Scientist: The target is a PAAR domain-containing protein from Burkholderiaceae, possibly just one domain of it. The site is a patch of loops, and the binder is a nanobody.

Target sequence: MKSPIRKGDKLQHGGEVSSGSPWTEFLSKPLARKGDDAICDLHGPTVIDEGADHFADRDNKPFALDGHRCACGCQLISSLQNVHIE

Starting nanobody: EVQLVESGGRLVRTGGSLRLSCAASGFTSSIQEMGWFRQAPGKEREVVAAIRPELGLRWHADSVKGRFTISRDNAKNTVYLQMNSLKPEDTAVYYCAASRRRRGGNDYEFYWGQGTQVTVSS

Predicted structure:
């Protein structure tokens, strides 16, 4: 399974995830979910539009994973490697 | 009175194995994340493994991937670090850490153990 996306992680053409979970962090950064905000350097403000099938936050928003896309079409790039999700 | 107590550090030969334990007590609310850090002489403290049990997340640094395994005993609020194929470069003081989200904010509270010495000889 791909690594989770956190607030501050990059978009493939520049920009970053600008919001994340109000409850859930990993390694000191909030996990991002489908519906969280991002700023794309090519397309401006956007939202995360994909999330994991069976891995969701307390409010049932699916957590975003490496390679998931924003509404603008750009992919998210996780800053984490070697993550195992059970 | 939150306490983290590490145990298991000792002298071992290269290629050997060692299991560190970290028992957490005094938490009245759930611990969100636990992990292992190490600090070798003359180097900065670095995170080597982390676990977020509620989410089933485990992570290992590249330098220890395939050799070290973080795990948790759900019944005892205890985290382990199984260290295999030990190398002299693994010589360090190993610290257990735990964190939880501060109520009403985005800040996290961090709790550290006193550390346990692991020495890997040639």
């Amino acid at each position: 399974m791909k690594s989770p996306i956190r607030k501050g992680d990059k978009l493939q053409h520049g920009g970053e995830v600008s919001s994340g979970s109000p409850w859930t962090e990993f390694l000191s950064k909030p996990l991002a979910r489908k519906g969280d905000d991002a700023i794309c350097d090519l397309h401006g403000p956007t939202v995360i539009d994909e999330g994991a099938d069976h891995f969701a936050d307390r409010d049932n928003k699916p957590f975003a994973l490496d390679g998931h896309r924003c509404a603008c079409g750009c992919q998210l790039i996780s800053s984490l490697q070697n993550v195992h999700i059970e | 009175e939150v306490q983290l107590v590490e145990s298991g550090g000792r002298l071992v030969r290269t290629g050997g194995s060692l299991r560190l334990s970290c028992a957490a007590s005094g938490f009245t609310s759930s611990i969100q994340e636990m992990g292992w850090f190490r600090q070798a002489p003359g180097k900065e403290r670095e995170v080597v493994a982390a676990i977020r049990p509620e989410l089933g997340l485990r992570w290992h640094a590249d330098s220890v991937k395939g050799r070290f395994t973080i795990s948790r005993d759900n019944a005892k609020n205890t985290v382990y670090l199984q260290m295999n194929s030990l190398k002299p470069e693994d010589t360090a003081v190993y610290y257990c850490a735990a964190s939880r989200r501060r109520r009403g904010g985005n800040d996290y509270e961090f709790y550290w153990g006193q550390g346990t010495q692991v020495t890997v000889s040639s």

How do they meet?

Colleague: The structures and every change in binding are predictions, not measurements. Numbering is sequential along each chain, without an antibody scheme. The nanobody's CDR2 gathers around target Phe26 and pairs its backbone with target His84 and Glu86. CDR1 and CDR3 touch the loop carrying Phe26, while the framework hydrogen-bonds to target Asn82.

Scientist: What does Glu33→Ala/Leu57→Ile/Arg58→Trp/Tyr108→Asn in the nanobody do to binding?

Colleague: It is predicted to weaken binding greatly. Originally, Glu33 and Leu57 rest against target Phe26, Arg58 forms a salt bridge with target Glu86, and Tyr108 touches target Glu25. The mutant cannot be placed reliably, and no single substitution can be blamed.

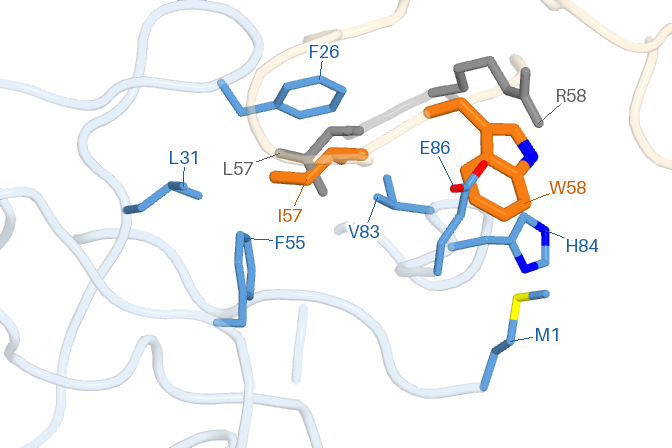
Leu57→Ile/Arg58→Trp near target Phe26, His84 and Glu86, with old side chains gray, new ones orange and target residues blue. The close-ups each come from a single predicted structure, whose polar contacts are dashed; the text follows the consensus of the predictions, so the two can differ.

Scientist: Is Glu33→His/Ile51→Val/Leu55→Ser expected to keep, gain or lose binding?

Colleague: Likely to lose a great deal, with no dependable pose. Ile51 only grazes target Phe26, but Glu33 bonds to the backbone of target Leu27, and Leu55 lies against target Thr24 and Phe55. Disturbing either might be costly.

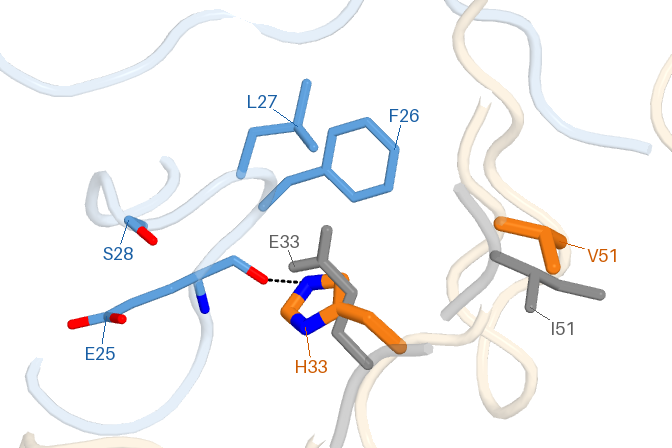
Glu33→His/Ile51→Val beside target Phe26 and Leu27.

Scientist: What's the verdict on Leu57→Tyr/Arg58→Ser/Tyr108→Lys?

Colleague: Unfavourable, with far weaker predicted binding and no trustworthy placement. Tyrosine may crowd Leu57's space among target Phe26, Phe55 and Ile85, though the three effects cannot be separated.

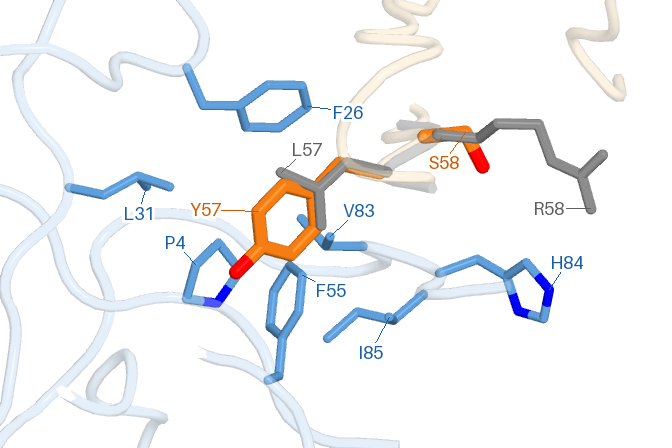
Leu57→Tyr/Arg58→Ser near target Phe26, Phe55 and His84.

Scientist: What does Arg52→Asn/Arg58→Ile/Tyr108→Phe/Phe110→Met do?

Colleague: It strengthens predicted binding and becomes the working design. Asn52 still touches target Phe26 but drops arginine's bond to the target Glu25 backbone. Ile58 keeps the backbone pairing with target His84 and trades the Glu86 salt bridge for packing, so that bridge seems dispensable. Phe108 stays against target Glu25, Met110 has no steady contact, and Leu55 now reaches target Phe63. The credit belongs to the set.

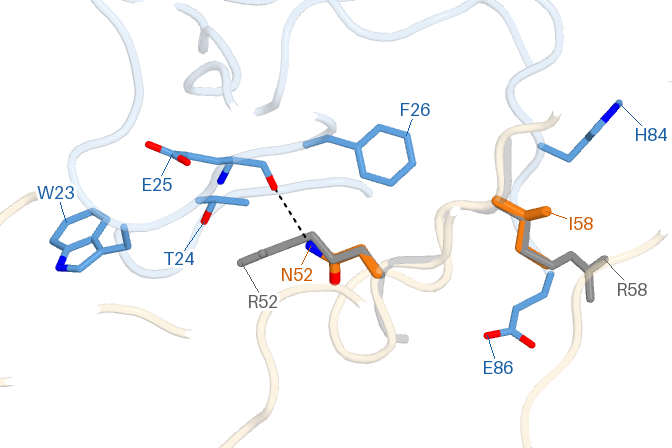
Arg52→Asn/Arg58→Ile with target Glu25, Phe26, His84 and Glu86.

Scientist: Should Gly56→Ala keep, gain or lose binding?

Colleague: Likely to lose binding. Both residues pair this part of the CDR2 backbone with target Glu86, so the contacts don't explain it. Glycine may adopt the required backbone shape more easily.

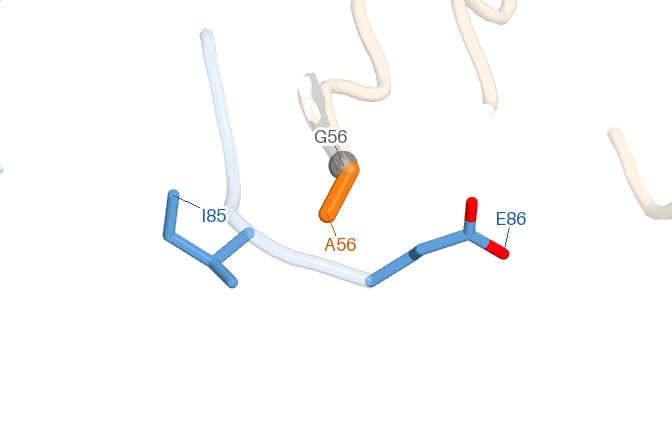
Gly56→Ala beside target Ile85 and Glu86.

Scientist: Your verdict on Glu33→Tyr/Asn52→Ile/Leu57→Ala/Arg101→Met?

Colleague: Strongly unfavourable for computed binding, and the pose is uncertain. Glu33, Asn52 and Leu57 all touch target Phe26, while Arg101 bonds to the backbone of target Pro22. Reshaping so much around one aromatic ring plausibly spoils the fit.

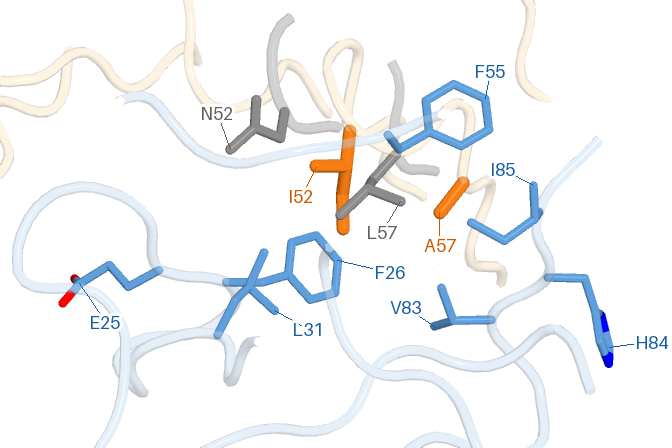
Asn52→Ile/Leu57→Ala near target Glu25, Phe26 and Phe55.

Scientist: How does Leu55→Asn affect binding?

Colleague: Predicted binding falls sharply, and no convincing complex emerges. This CDR2 leucine sits against target Thr24, Phe55 and Phe63. Asparagine is similar in size but polar, which suggests those rings need a hydrophobic partner.

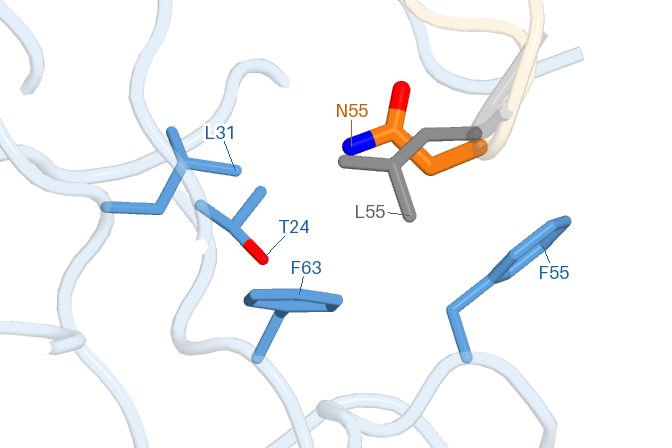
Leu55→Asn among target Thr24, Phe55 and Phe63.

Scientist: Would you expect Gln32→Met/Leu55→Gln/Ile58→Gln to keep, gain or lose binding?

Colleague: Likely to lose heavily, without a reliable pose. Gln32 only brushes target Trp23 through Glu25, and Ile58 leans on target Glu86. Another polar amide replacing Leu55 beside the target's rings is a reasonable suspect, though not isolated here.

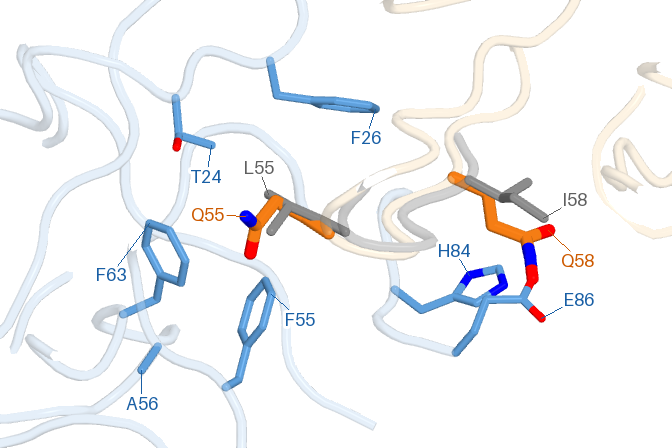
Leu55→Gln/Ile58→Gln near target Phe55, Phe63 and Glu86.

Scientist: What's the verdict on Glu33→Thr/Pro53→Leu/Asp107→Glu?

Colleague: Favourable: predicted binding improves, and all three enter the working design. In CDR1, Thr33 keeps glutamate's contacts with target Phe26 and the Leu27 backbone, adding packing against Leu27 and hydrogen bonds to target Glu25. A short, neutral hydroxyl side chain may suit that acidic neighbour better. Leu53 and Glu107 make no steady contact, but could act indirectly. Elsewhere, Gln32 gains bonds to the target backbone at Trp23 and Glu25, Val47 meets target Leu27, and the framework releases target Asn82.

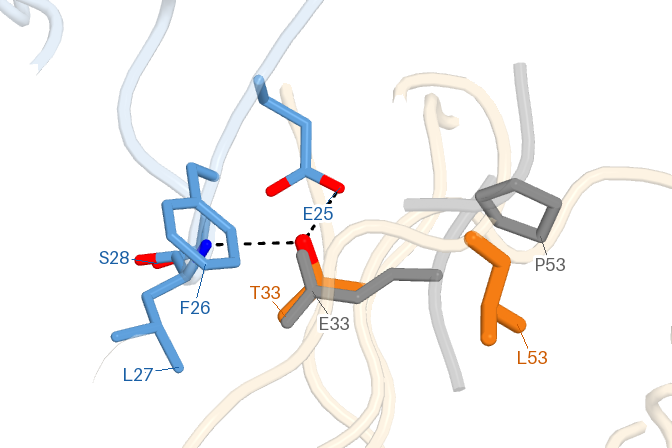
Glu33→Thr/Pro53→Leu with target Glu25, Phe26 and Leu27.

Scientist: What does Gln32→Leu/Ala50→Trp/Leu57→Trp/Ser99→His do to binding?

Colleague: It greatly weakens modelled binding and leaves the placement unresolved. Gln32 and Ser99 hydrogen-bond to target Glu25, while Ala50 and Leu57 flank target Phe26. Lost polar bonds or crowding by the tryptophans could each contribute.

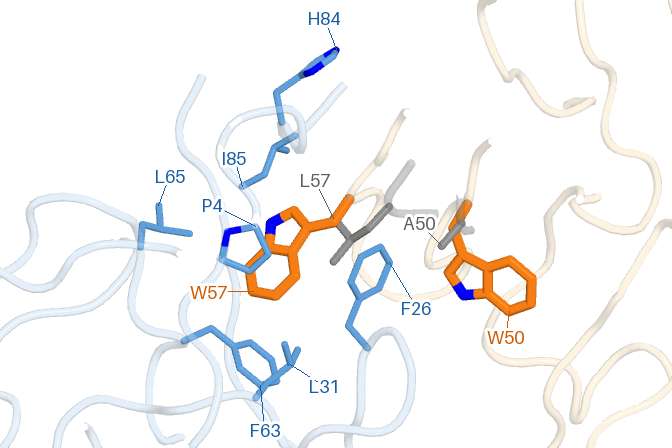
Ala50→Trp/Leu57→Trp near target Phe26, Phe63 and Ile85.

Scientist: Is Thr33→Ile/Gly105→Ser/Asn106→Gly/Phe108→Trp likely to keep, gain or lose binding?

Colleague: Likely to lose a lot. Ile33 touches target Glu25 and Phe26 but makes none of threonine's hydrogen bonds. Trp108 gains a bond to target Glu25 yet gives up target Trp23, Ser28 and Pro30. Either loss could matter. Positions 105 and 106 have no steady contact before or after.

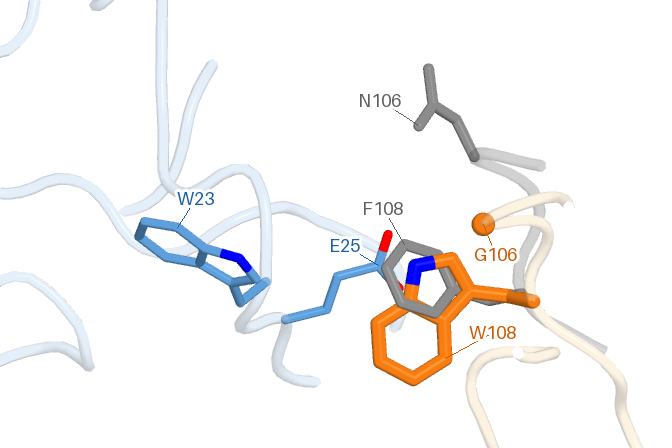
Asn106→Gly/Phe108→Trp near target Trp23 and Glu25, with the old binder laid onto the new pose.

Scientist: And the verdict on Asn52→His?

Colleague: Favourable: computed binding improves, so His52 joins the working design. By now Asn52 bonds to the target Glu25 backbone and touches Phe26, and histidine does the same. Ser99 gains a bond to the backbone of target Ser28, while Leu55 leaves target Thr24. The ring may seat the loop better, but its own contacts don't explain the gain.

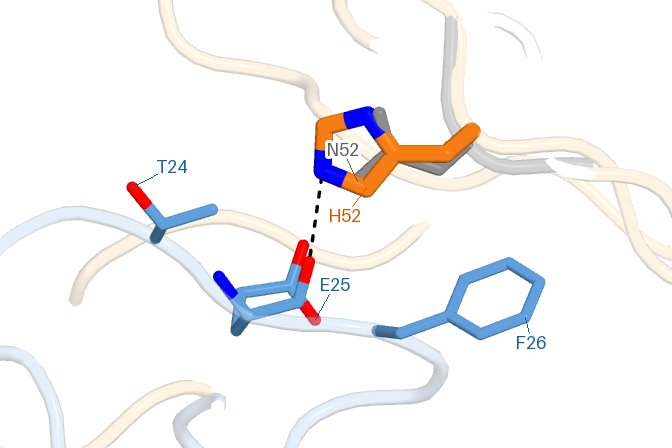
Asn52→His beside target Thr24, Glu25 and Phe26.

Scientist: What does Phe108→Leu do?

Colleague: It weakens predicted binding. This CDR3 ring spans target Trp23, Glu25, Ser28 and Pro30, whereas leucine reaches only Glu25 and Ser28. Thr33 also loses target Leu27, although some framework bonds to target Asn82 return. A broad, flat ring seems to cover this surface better.

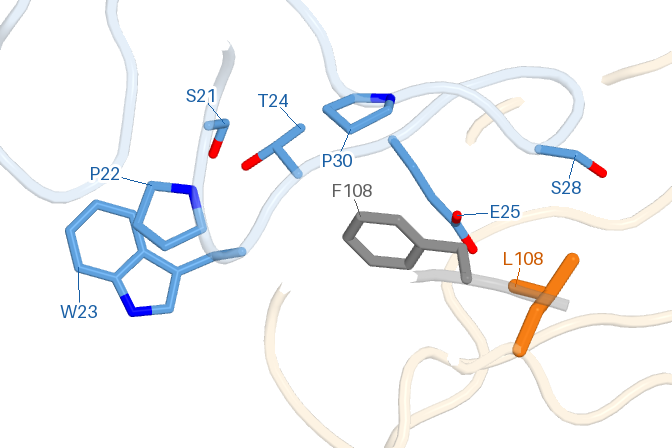
Phe108→Leu among target Trp23, Glu25, Ser28 and Pro30.

Scientist: Should Leu57→His/Ile58→Leu/Ser99→Asn keep, gain or lose binding?

Colleague: Likely to lose substantially, with no credible pose. Leu57 occupies a greasy patch of target Phe26, Phe55 and Val83, which may suit histidine poorly. Ile58's packing along target His84 and Glu86, or Ser99's bonds to target Glu25 and Ser28, might suffer too.

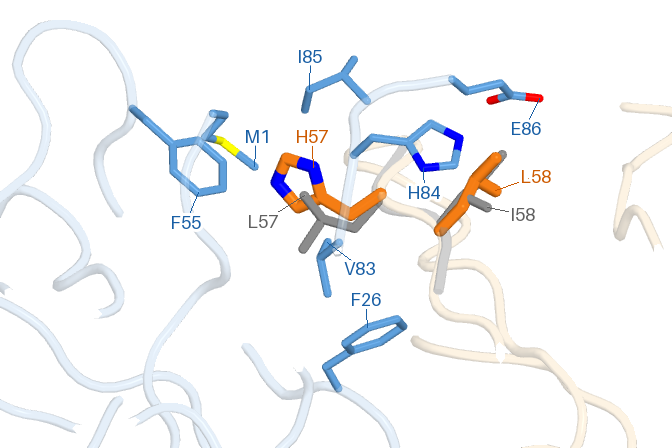
Leu57→His/Ile58→Leu near target Phe26, Phe55 and His84, with the mutant laid onto the earlier design's pose.

Scientist: What's the verdict on Gly56→Ala/Trp59→Arg/Met110→Leu?

Colleague: Neutral. Predicted binding is about unchanged, and the working design stays. Arg59 keeps tryptophan's packing against target Phe26, Leu80 and Val83, perhaps through its long carbon chain, but touches target Gln81 without the former hydrogen bond. Leu110 adds target Leu27, and Ala56 keeps its backbone pairing, while Leu57 loses target Phe26. Since Ala56 alone is unfavourable in an earlier design, opposing effects may cancel.

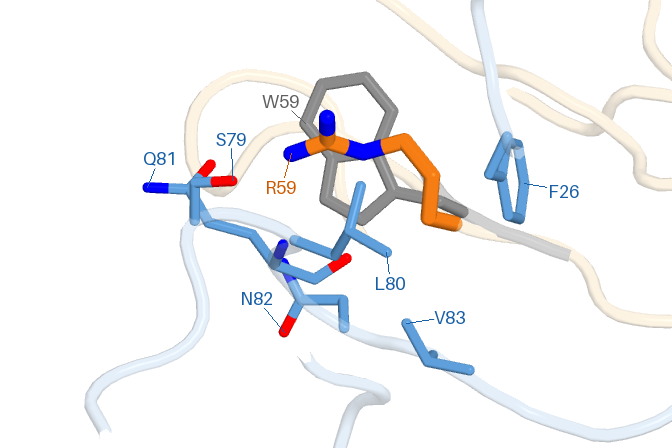
Trp59→Arg beside target Phe26, Leu80, Gln81 and Val83.

Scientist: How does Leu57→Gly/Ser99→Asp/Arg101→Leu/Asn106→Val affect binding?

Colleague: It is expected to weaken binding severely, and the arrangement is uncertain. Glycine removes the side chain facing target Phe26, Phe55 and Val83, and Asp99 could repel target Glu25. Arg101 and Asn106 only skim the target near Pro22, making them less obvious suspects.

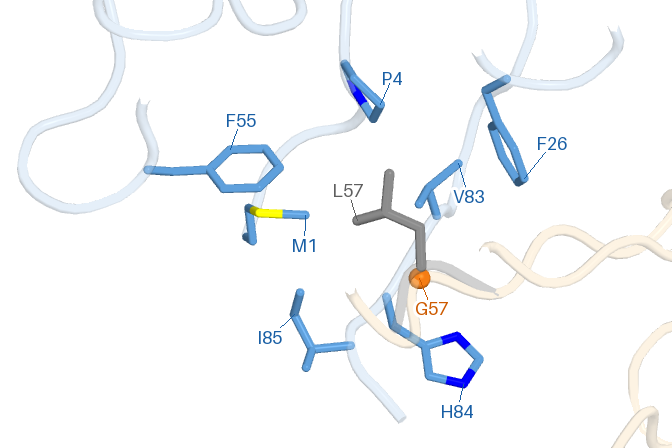
Leu57→Gly near target Phe26, Phe55 and Val83, with the mutant laid onto the earlier design's pose.

Scientist: Would Ala50→Arg keep, gain or lose binding?

Colleague: Likely to lose binding. Like alanine, arginine touches target Phe26 and Leu27, but Thr33 loses its Phe26 contact and a bond to target Glu25, and Gln32 stops packing against Glu25. The longer side chain may displace CDR1, and regained bonds to target Asn82 apparently don't compensate.

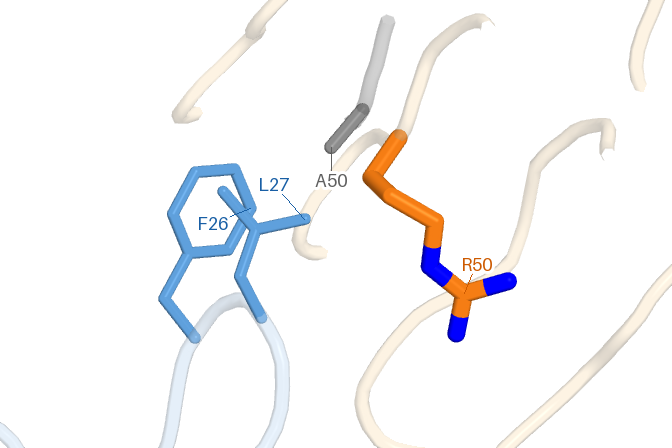
Ala50→Arg beside target Phe26 and Leu27.

Scientist: Which design comes out best overall?

Colleague: The one carrying Glu33→Thr/Arg52→His/Pro53→Leu/Arg58→Ile/Asp107→Glu/Tyr108→Phe/Phe110→Met. It is predicted to bind far better than the start, with a confidently modelled interface.

Its sequence: EVQLVESGGRLVRTGGSLRLSCAASGFTSSIQTMGWFRQAPGKEREVVAAIHLELGLIWHADSVKGRFTISRDNAKNTVYLQMNSLKPEDTAVYYCAASRRRRGGNEFEMYWGQGTQVTVSS

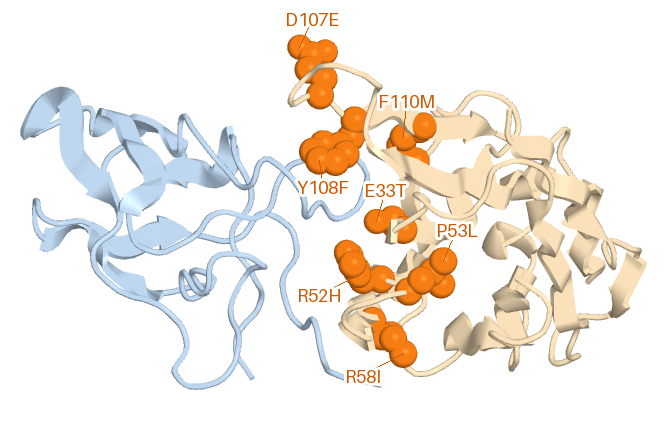
The whole final complex, with the target pale blue, the binder pale orange and side chains that differ from the start as orange spheres.

Scientist: So what does this target want from a binder?

Colleague: The predictions favour a hydrophobic CDR2, with Leu55 against target Phe55 and Phe63, and a small Ala50, His52, Leu57 and Trp59 around target Phe26. Arginine may also serve at 59. Gly56 and Ile58 pair backbones with target Glu86 and His84, and framework Arg72 forms a salt bridge with Glu86.

Around target Glu25, they favour neutral hydrogen-bonding partners, namely Gln32, Thr33 and Ser99, with Phe108 lying across the loop. Framework bonds to target Asn82 appear expendable.

Single substitutions argue against a polar residue at nanobody position 55, a long charged one at 50, alanine at 56 and leucine at 108. Replacing Leu57 or Ser99 also looks risky, although that evidence comes only from combined substitutions.